Engineer: The target is a TfoX family protein from Alphaproteobacteria.

Target sequence: MRRSQDFFEIDLATARKPDFVDFLEAEFNRLVKVETLRFFGGWQFRAAGKQFAILMRDVLYFIADPAMRAELEAAGSQPFSYHKDGRLVVVGRYFSAPDDVMDDIDKLHHWTARAINIS

Starting minibinder: MVKMLKKILEELMDIMFKITELNMKIHNELERLLKNLSPEEREKFLKEFDKVFLRISSPLDKIYDAIEEELEEEEAEEAEEEEQ

Predicted structure:
Amino acid sequence: MRRSQDFFEIDLATARKPDFVDFLEAEFNRLVKVETLRFFGGWQFRAAGKQFAILMRDVLYFIADPAMRAELEAAGSQPFSYHKDGRLVVVGRYFSAPDDVMDDIDKLHHWTARAINIS
Amino acid sequence: MVKMLKKILEELMDIMFKITELNMKIHNELERLLKNLSPEEREKFLKEFDKVFLRISSPLDKIYDAIEEELEEEEAEEAEEEEQ
């Protein structure tokens, strides 16, 4: 007979991960232990229980403090946004990873380390 | 139908970002208030706090996924009707 707590347990990591999510998880884990979870149609990444990045519609966003945002903005990054009631809502703590992180793993690791230290 | 499901997804997304912001704000205040603990003890406490917060928020992720799946089904049905 199964235990009642197993019956009520919510599984936070049941969704199948796309290959790109597996890639990001592997690269992030080279820096620190990372947990990968669903996040409203996309994915979130946490280190020591604190969110530091999200992947929404195949765009990676880092949580950034004001200094990091300025650097990301200079590199062409954009804040995350979504529509509600016909209005654009900007969630300014999330900034997209610069385009070149996909071609330069050292840059991906650099920005990831920055985000983890301020998450 | 499709418009209603899209509006529900918008509301859920708004709620989730507000919940995530609250989690971050409380985490940061606790981190400051727990300065008397060793860094190791503080990190352990905050990790456990963040796990509890995930247990509050994660059912909304599952609801979002279910509604998104329904929206995809409704959009496919509307495309078939338009072709007829």

Analyst: All structures and binding outcomes here are computed predictions, not experimental measurements.

Engineer: The first variant of the binder is M13L/M24F/K51R. Met13 rests on target Met56 and Tyr82, Met24 on target Ile63 and Arg93, and Lys51 has no steady partner. What happens?

Analyst: Predicted affinity is about the same, so the starting design remains the running best. Phe24 keeps both neighbours, while Leu13 keeps only target Tyr82. Both sites seem to tolerate another hydrophobic side chain.

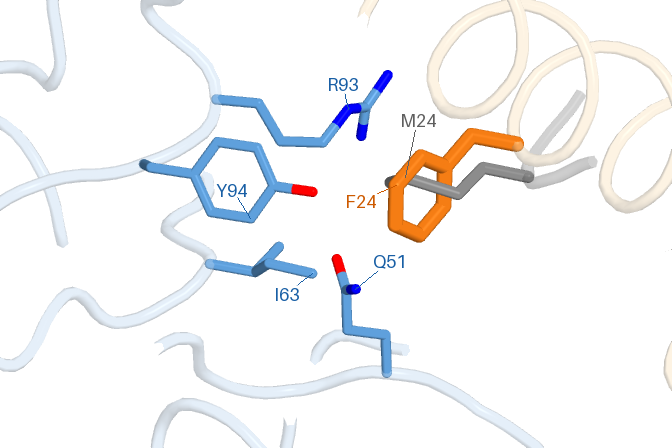
M24F beside target Ile63 and Arg93, with the old side chain gray, the new one orange and target residues blue. Only one of the repeated predictions is pictured each time, with dashes for its possible hydrogen bonds; the text goes by what most predictions agree on, which may be fewer bonds.

Engineer: What about M16G/H27Y/K47M? Met16 lies against target Phe39 and Phe40, His27 against target Lys50, and Lys47 against target Ala48.

Analyst: Predicted affinity increases, making this the running best. Tyr27 adds a hydrogen bond to the backbone of target Ala48, Met47 still touches that residue, and Gly16 only grazes target Phe40. The hydrogen bond may help, as may new salt bridges elsewhere, but no edit is isolated.

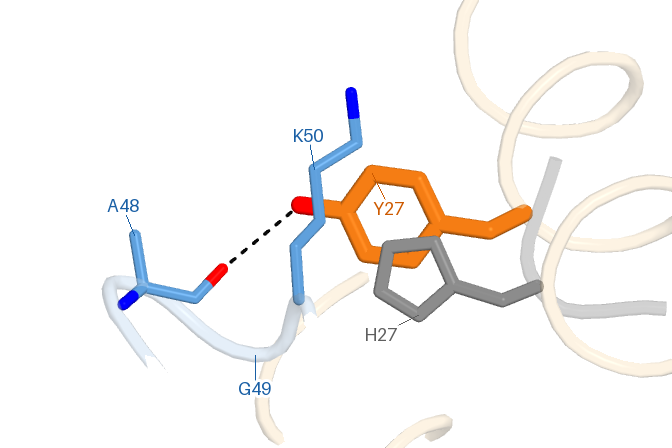
H27Y with target Ala48, Gly49 and Lys50.

Engineer: On that background, D50S/Y64F? Asp50 pairs with target Arg46 and touches Gly49; Tyr64 covers target Phe40 and Gly41.

Analyst: The pair is predicted to improve binding and is carried forward. Ser50 trades the salt bridge for a hydrogen bond to the backbone of target Gly49, and Phe64 keeps the same packing. A small hydroxyl group may suit that target loop, though either edit could be responsible.

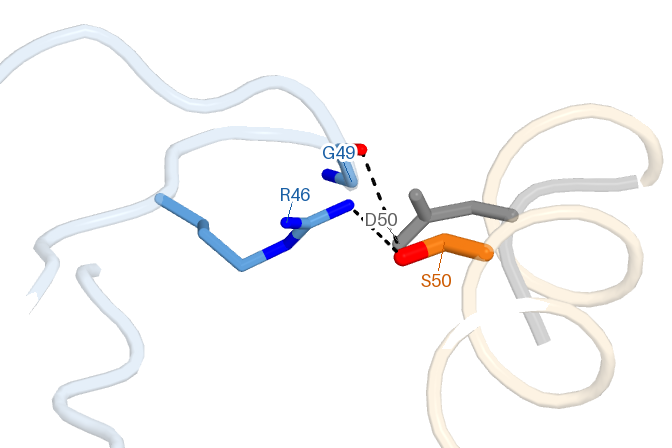
D50S with target Arg46 and Gly49.

Engineer: How does E10M/E21V fare? Glu10 touches target His83 and bonds to the backbone of the similarly charged Asp85. Glu21 brushes target Arg93.

Analyst: It is predicted to be neutral and is not kept. Met10 settles on target Tyr82 and Lys84, and Val21 on target Arg93. Added packing may offset lost hydrogen bonding.

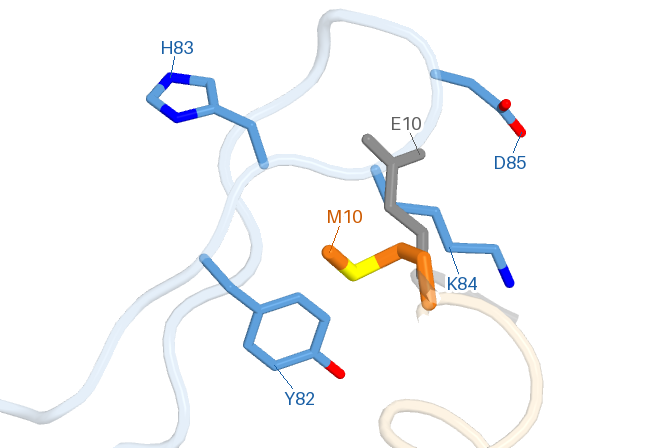
E10M with target Tyr82, His83, Lys84 and Asp85.

Engineer: And E21R/E68P? Glu21 skims target Arg93, while Glu68 skims target Arg38 and Gly41.

Analyst: Predicted affinity is lower, so the running best stands. Arg21 puts a positive charge against target Arg93, and Pro68 has no steady contact. Repulsion, proline's disruption of the binder's second helix, or both could be the cause.

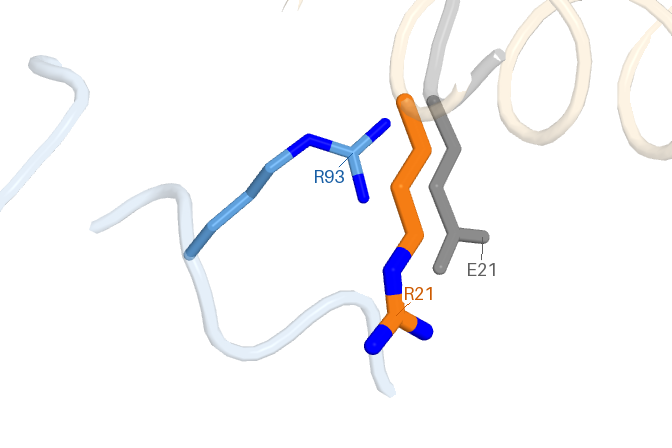
E21R with target Arg93.

Engineer: Take E11D/K51R/D61Q. Glu11 forms a salt bridge with target Lys84, and binder Lys51 is unengaged. Asp61 touches target Arg38 and Phe40, bonding to the latter's backbone.

Analyst: Predicted affinity hardly moves, and nothing is kept. Asp11 preserves the bridge; Gln61 preserves the backbone bond and adds target Phe39. Binder position 61 apparently needs no negative charge.

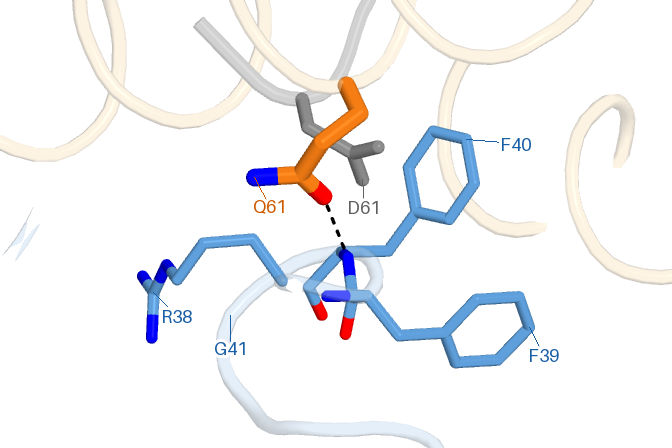
D61Q with target Arg38, Phe39 and Phe40.

Engineer: What of L60Y/F64Y/E73K? Leu60 and Phe64 share target Phe40, and Phe64 also meets target Gly41. Glu73 has no steady partner.

Analyst: The set is predicted to be neutral and is dropped. Both tyrosines keep the old contacts and Lys73 stays free, suggesting the extra hydroxyls add little.

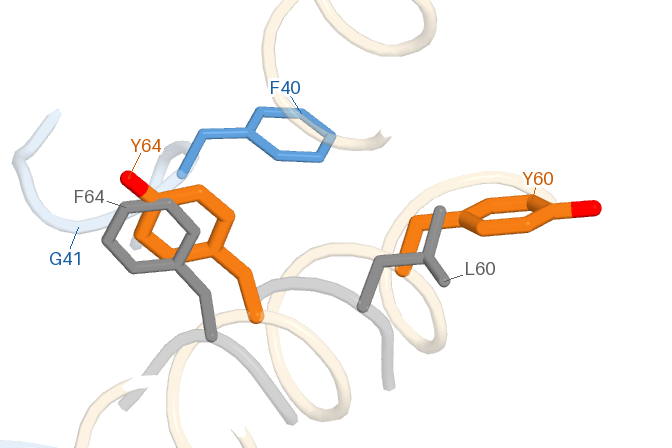
F64Y and L60Y with target Phe40 and Gly41.

Engineer: How about G16V/E68R/E70F? Gly16 grazes target Phe40, Glu68 grazes target Arg38 and Gly41, and Glu70 makes no lasting contact.

Analyst: Predicted affinity decreases sharply, and the running best holds. Val16 meets target Phe39 and Phe40, Arg68 approaches target Arg38, and Phe70 finds no partner. Binder Lys7 also loses its bridge to target Asp85. Repulsion between the arginines is plausible, as is a poor fit of branched valine in the helix.

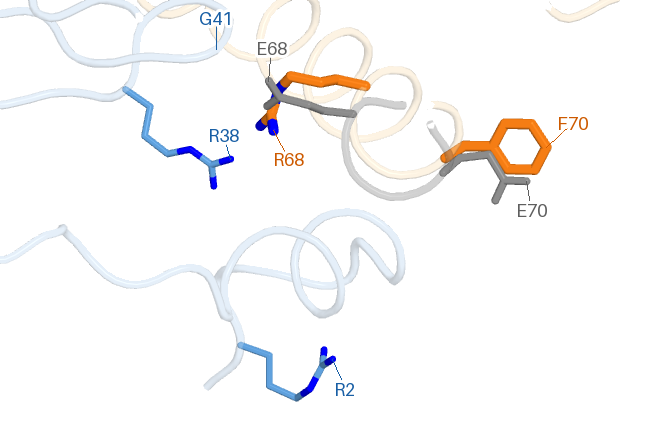
E68R and E70F with target Arg2, Arg38 and Gly41.

Engineer: Consider E10T/M24E/R55F. Glu10 contacts target His83 and Asp85, Met24 contacts target Ile63 and Arg93, and Arg55 on the binder is free.

Analyst: Predicted affinity is similar, so these are left out. Thr10 touches target Tyr82 and Lys84, and Phe55 stays free. Glu24 leaves target Ile63 for Lys50 and pairs with Arg93, perhaps compensating for lost hydrophobic contact.

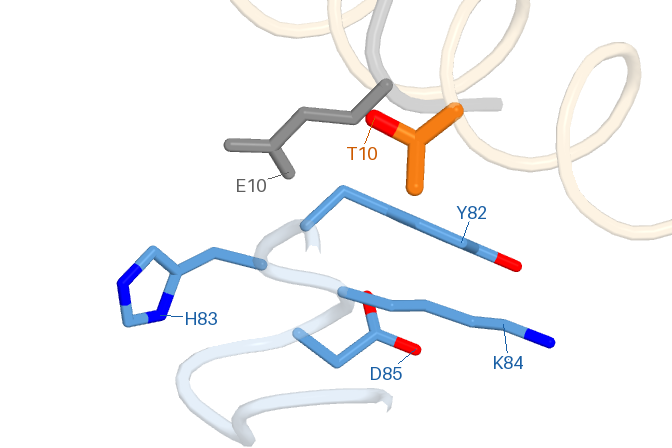
E10T with target Tyr82, His83, Lys84 and Asp85.

Engineer: And E43I/D61Y? Glu43 touches target Ala48; Asp61 sits on target Arg38 and Phe40.

Analyst: This is predicted to be neutral, leaving the running best in place. Ile43 loses its contact. Tyr61 adds target Phe39 and swaps the backbone bond for one to target Gln44, so the site seems to have room for a ring.

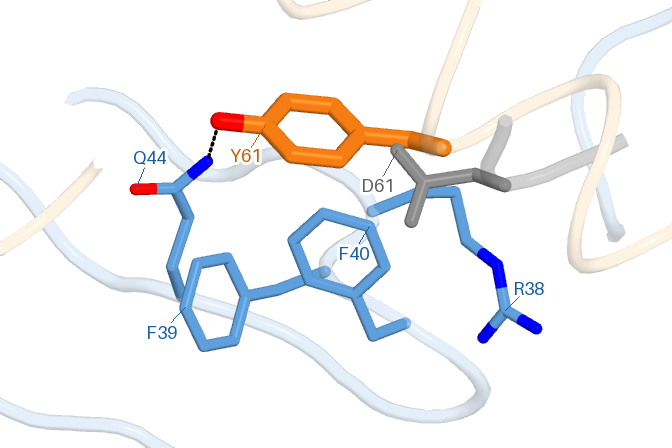
D61Y with target Arg38, Phe39, Phe40 and Gln44.

Engineer: What does D14H/L54S/E69H do? Asp14 bonds to target Tyr82 and pairs with Lys84. Leu54 lies on target Leu37 and Arg46, and binder Glu69 is unengaged.

Analyst: Predicted affinity stays level, and none is kept. His14 retains the hydrogen bond without the salt bridge, Ser54 bonds to target Arg46, and His69 reaches target Ile10. Gains and losses may cancel.

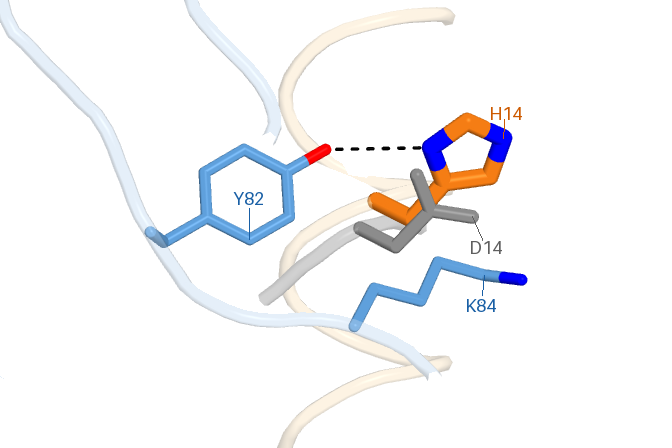
D14H with target Tyr82 and Lys84.

Engineer: In K44R/A66E/E73K, none of the old residues holds a steady target contact. Does that matter?

Analyst: The variant is predicted to be neutral and is set aside. Only Glu66 finds a partner, target Leu12, which apparently contributes little.

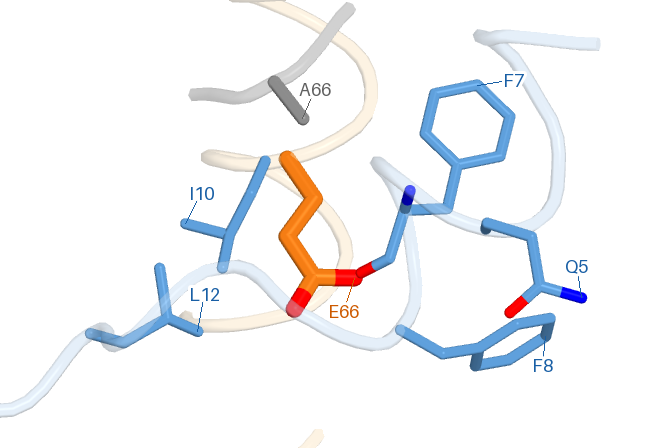
A66E with target Phe7, Phe8, Ile10 and Leu12.

Engineer: How does M13L/R55K/D61R compare? Met13 touches target Tyr82, binder Arg55 is free, and Asp61 contacts target Arg38 and Phe40.

Analyst: It is predicted to impair binding severely and is discarded. The binder cannot be placed reliably, so there are no contacts to interpret. Since M13L appears in a neutral variant, suspicion falls on Arg61 repelling target Arg38, but that is an inference.

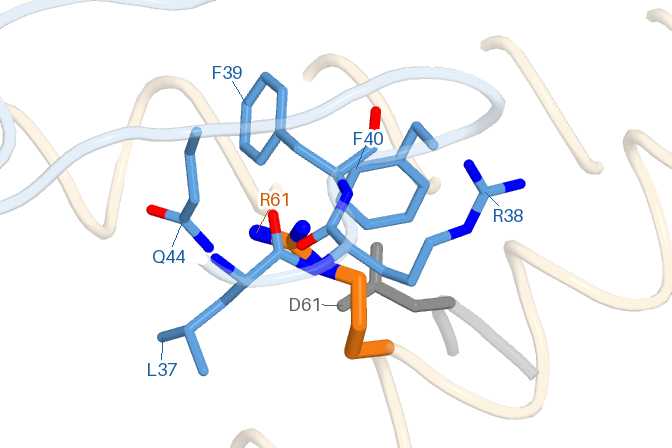
D61R, overlaid on the earlier design's pose, with target Arg38, Phe39 and Phe40.

Engineer: And R55M/S58P/I63V? Ser58 lightly touches target Asp11 and Leu12; binder Arg55 and Ile63 have no steady partners.

Analyst: Predicted affinity is far lower, and the running best stays. None of the new residues engages the target steadily, so contacts explain little. Pro58 may distort the helix that presents binder Leu60, Asp61 and Phe64 to target Phe40.

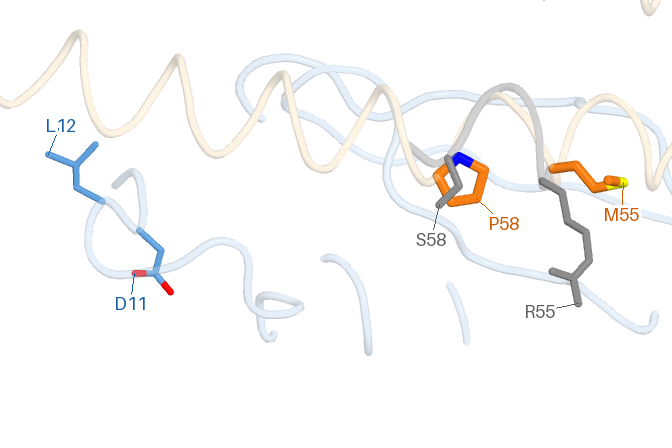
S58P and R55M with target Asp11 and Leu12.

Engineer: What about E10L/E70S/E73D? Of these glutamates, only Glu10 has steady partners, target His83 and Asp85.

Analyst: Predicted affinity is essentially unchanged, so nothing carries over. Leu10 rests on target Tyr82, and the other two stay free. Glu10's backbone bond again looks dispensable.

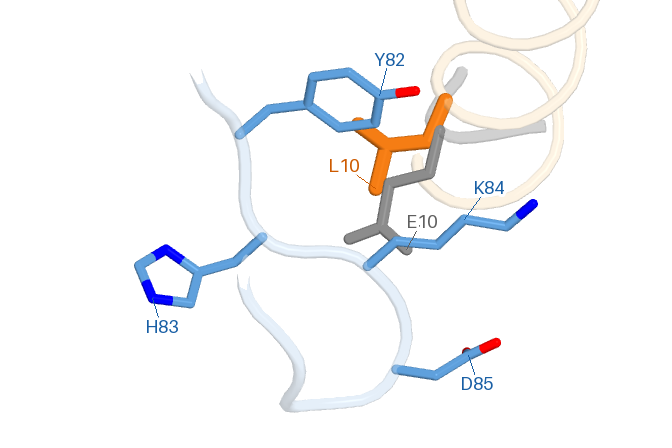
E10L with target Tyr82, His83, Lys84 and Asp85.

Engineer: Then E11D/D61E? Glu11 pairs with target Lys84, and Asp61 meets target Arg38 and Phe40.

Analyst: Together they are predicted to be neutral and are not adopted. Asp11 keeps the bridge. Glu61 bonds to the backbones of target Phe39 and Phe40 and packs against Leu12 instead of Arg38. The extra bond may merely repay the cost of shielding a charge from water.

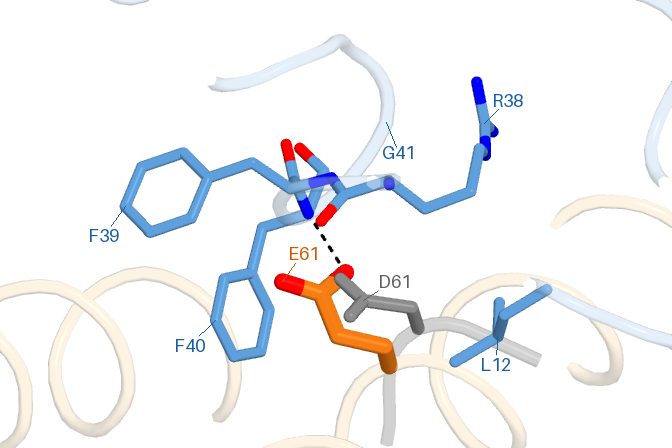
D61E with target Leu12, Arg38, Phe39 and Phe40.

Engineer: How about E10Q/E70N/E73A? Glu10 contacts target His83 and Asp85, while the other two are unengaged.

Analyst: Predicted affinity holds steady, as does the running best. Gln10 keeps the backbone bond and adds target Lys84, Asn70 reaches target Ile10, and Ala73 is free. Removing the like charge near target Asp85 seems to gain little.

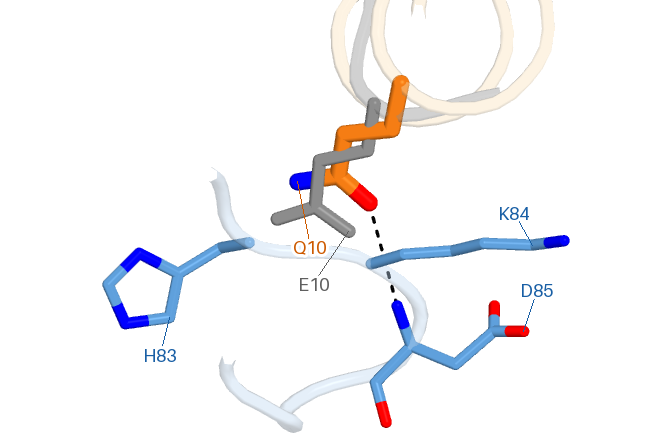
E10Q with target His83, Lys84 and Asp85.

Engineer: What happens with L46P/E70H? Leu46 brushes target Ala48, and Glu70 has no lasting contact.

Analyst: The pair is predicted to be deleterious and is dropped. Pro46 grazes target Ala48 and Gly49, and His70 stays free. Binder Tyr27 and Asn28 lose their hydrogen bonds to target Ala48 and Lys50, suggesting that proline disturbs how both helices meet this region.

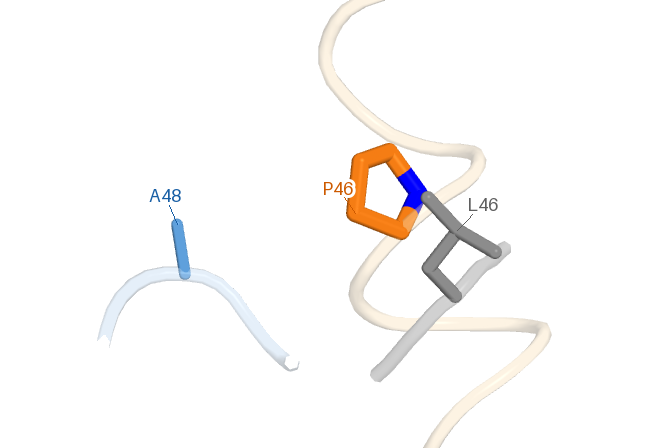
L46P with target Ala48.

Engineer: And N23D/K51R/D61V? Asn23 just reaches target Arg46, binder Lys51 is free, and Asp61 touches target Arg38 and bonds to Phe40's backbone.

Analyst: Predicted affinity is higher, and this becomes the running best. Asp23 forms a salt bridge with target Arg46. Val61 gives up the backbone bond but packs across target Arg38, Phe39 and Phe40. Arg51 stays free and also appears in neutral variants, so the bridge, the nonpolar packing or both probably account for the gain.

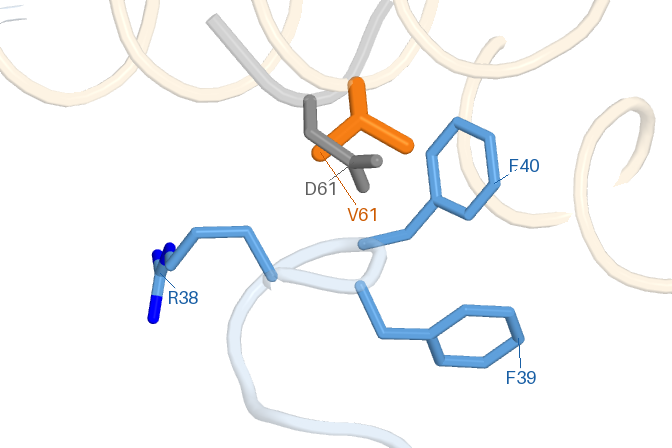
D61V with target Arg38, Phe39 and Phe40.

Engineer: Which design is best overall?

Analyst: That one, carrying M16G/N23D/H27Y/K47M/D50S/K51R/D61V/Y64F. Its predicted affinity is far higher than the starting design's, and its interface is modelled with confidence.

Final sequence: MVKMLKKILEELMDIGFKITELDMKIYNELERLLKNLSPEEREKFLMEFSRVFLRISSPLVKIFDAIEEELEEEEAEEAEEEEQ

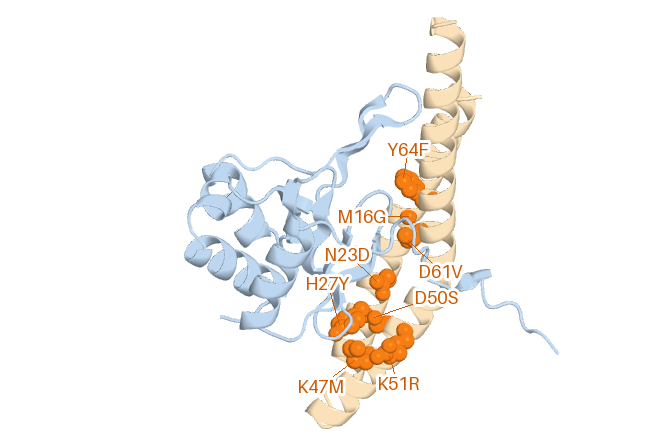
The whole final complex, with the target pale blue, the binder pale orange and side chains that differ from the start as orange spheres.

Engineer: So what does this target want from a binder?

Analyst: On the binder's first helix, the predictions place Phe17 among target Phe39, Ile54, Phe80, Tyr82, Val91 and Tyr94. It looks like the aromatic anchor, though no variant tests it, and binder Met13 and Met24 extend the packing. Binder Lys7 and Asp14 supply opposite charges to target Asp85 and Lys84. The predictions favor an acid at 23 facing target Arg46, with tyrosine at 27 and serine at 50 bonding to the backbone of target Ala48 and Gly49.

On the second helix, they favor nonpolar Leu60, Val61 and Phe64 around target Phe40. The improving edits all arrive in groups, so individual credit is uncertain. Binder positions 10 and 73 accept varied side chains without evident benefit.

The predictions disfavor proline within the second helix, and arginine at binder positions 21, 61 or 68, close to target Arg93 or Arg38. Overall, they favor intact helices, hydrophobic cover for the target's aromatic residues, and charges that complement its basic ones.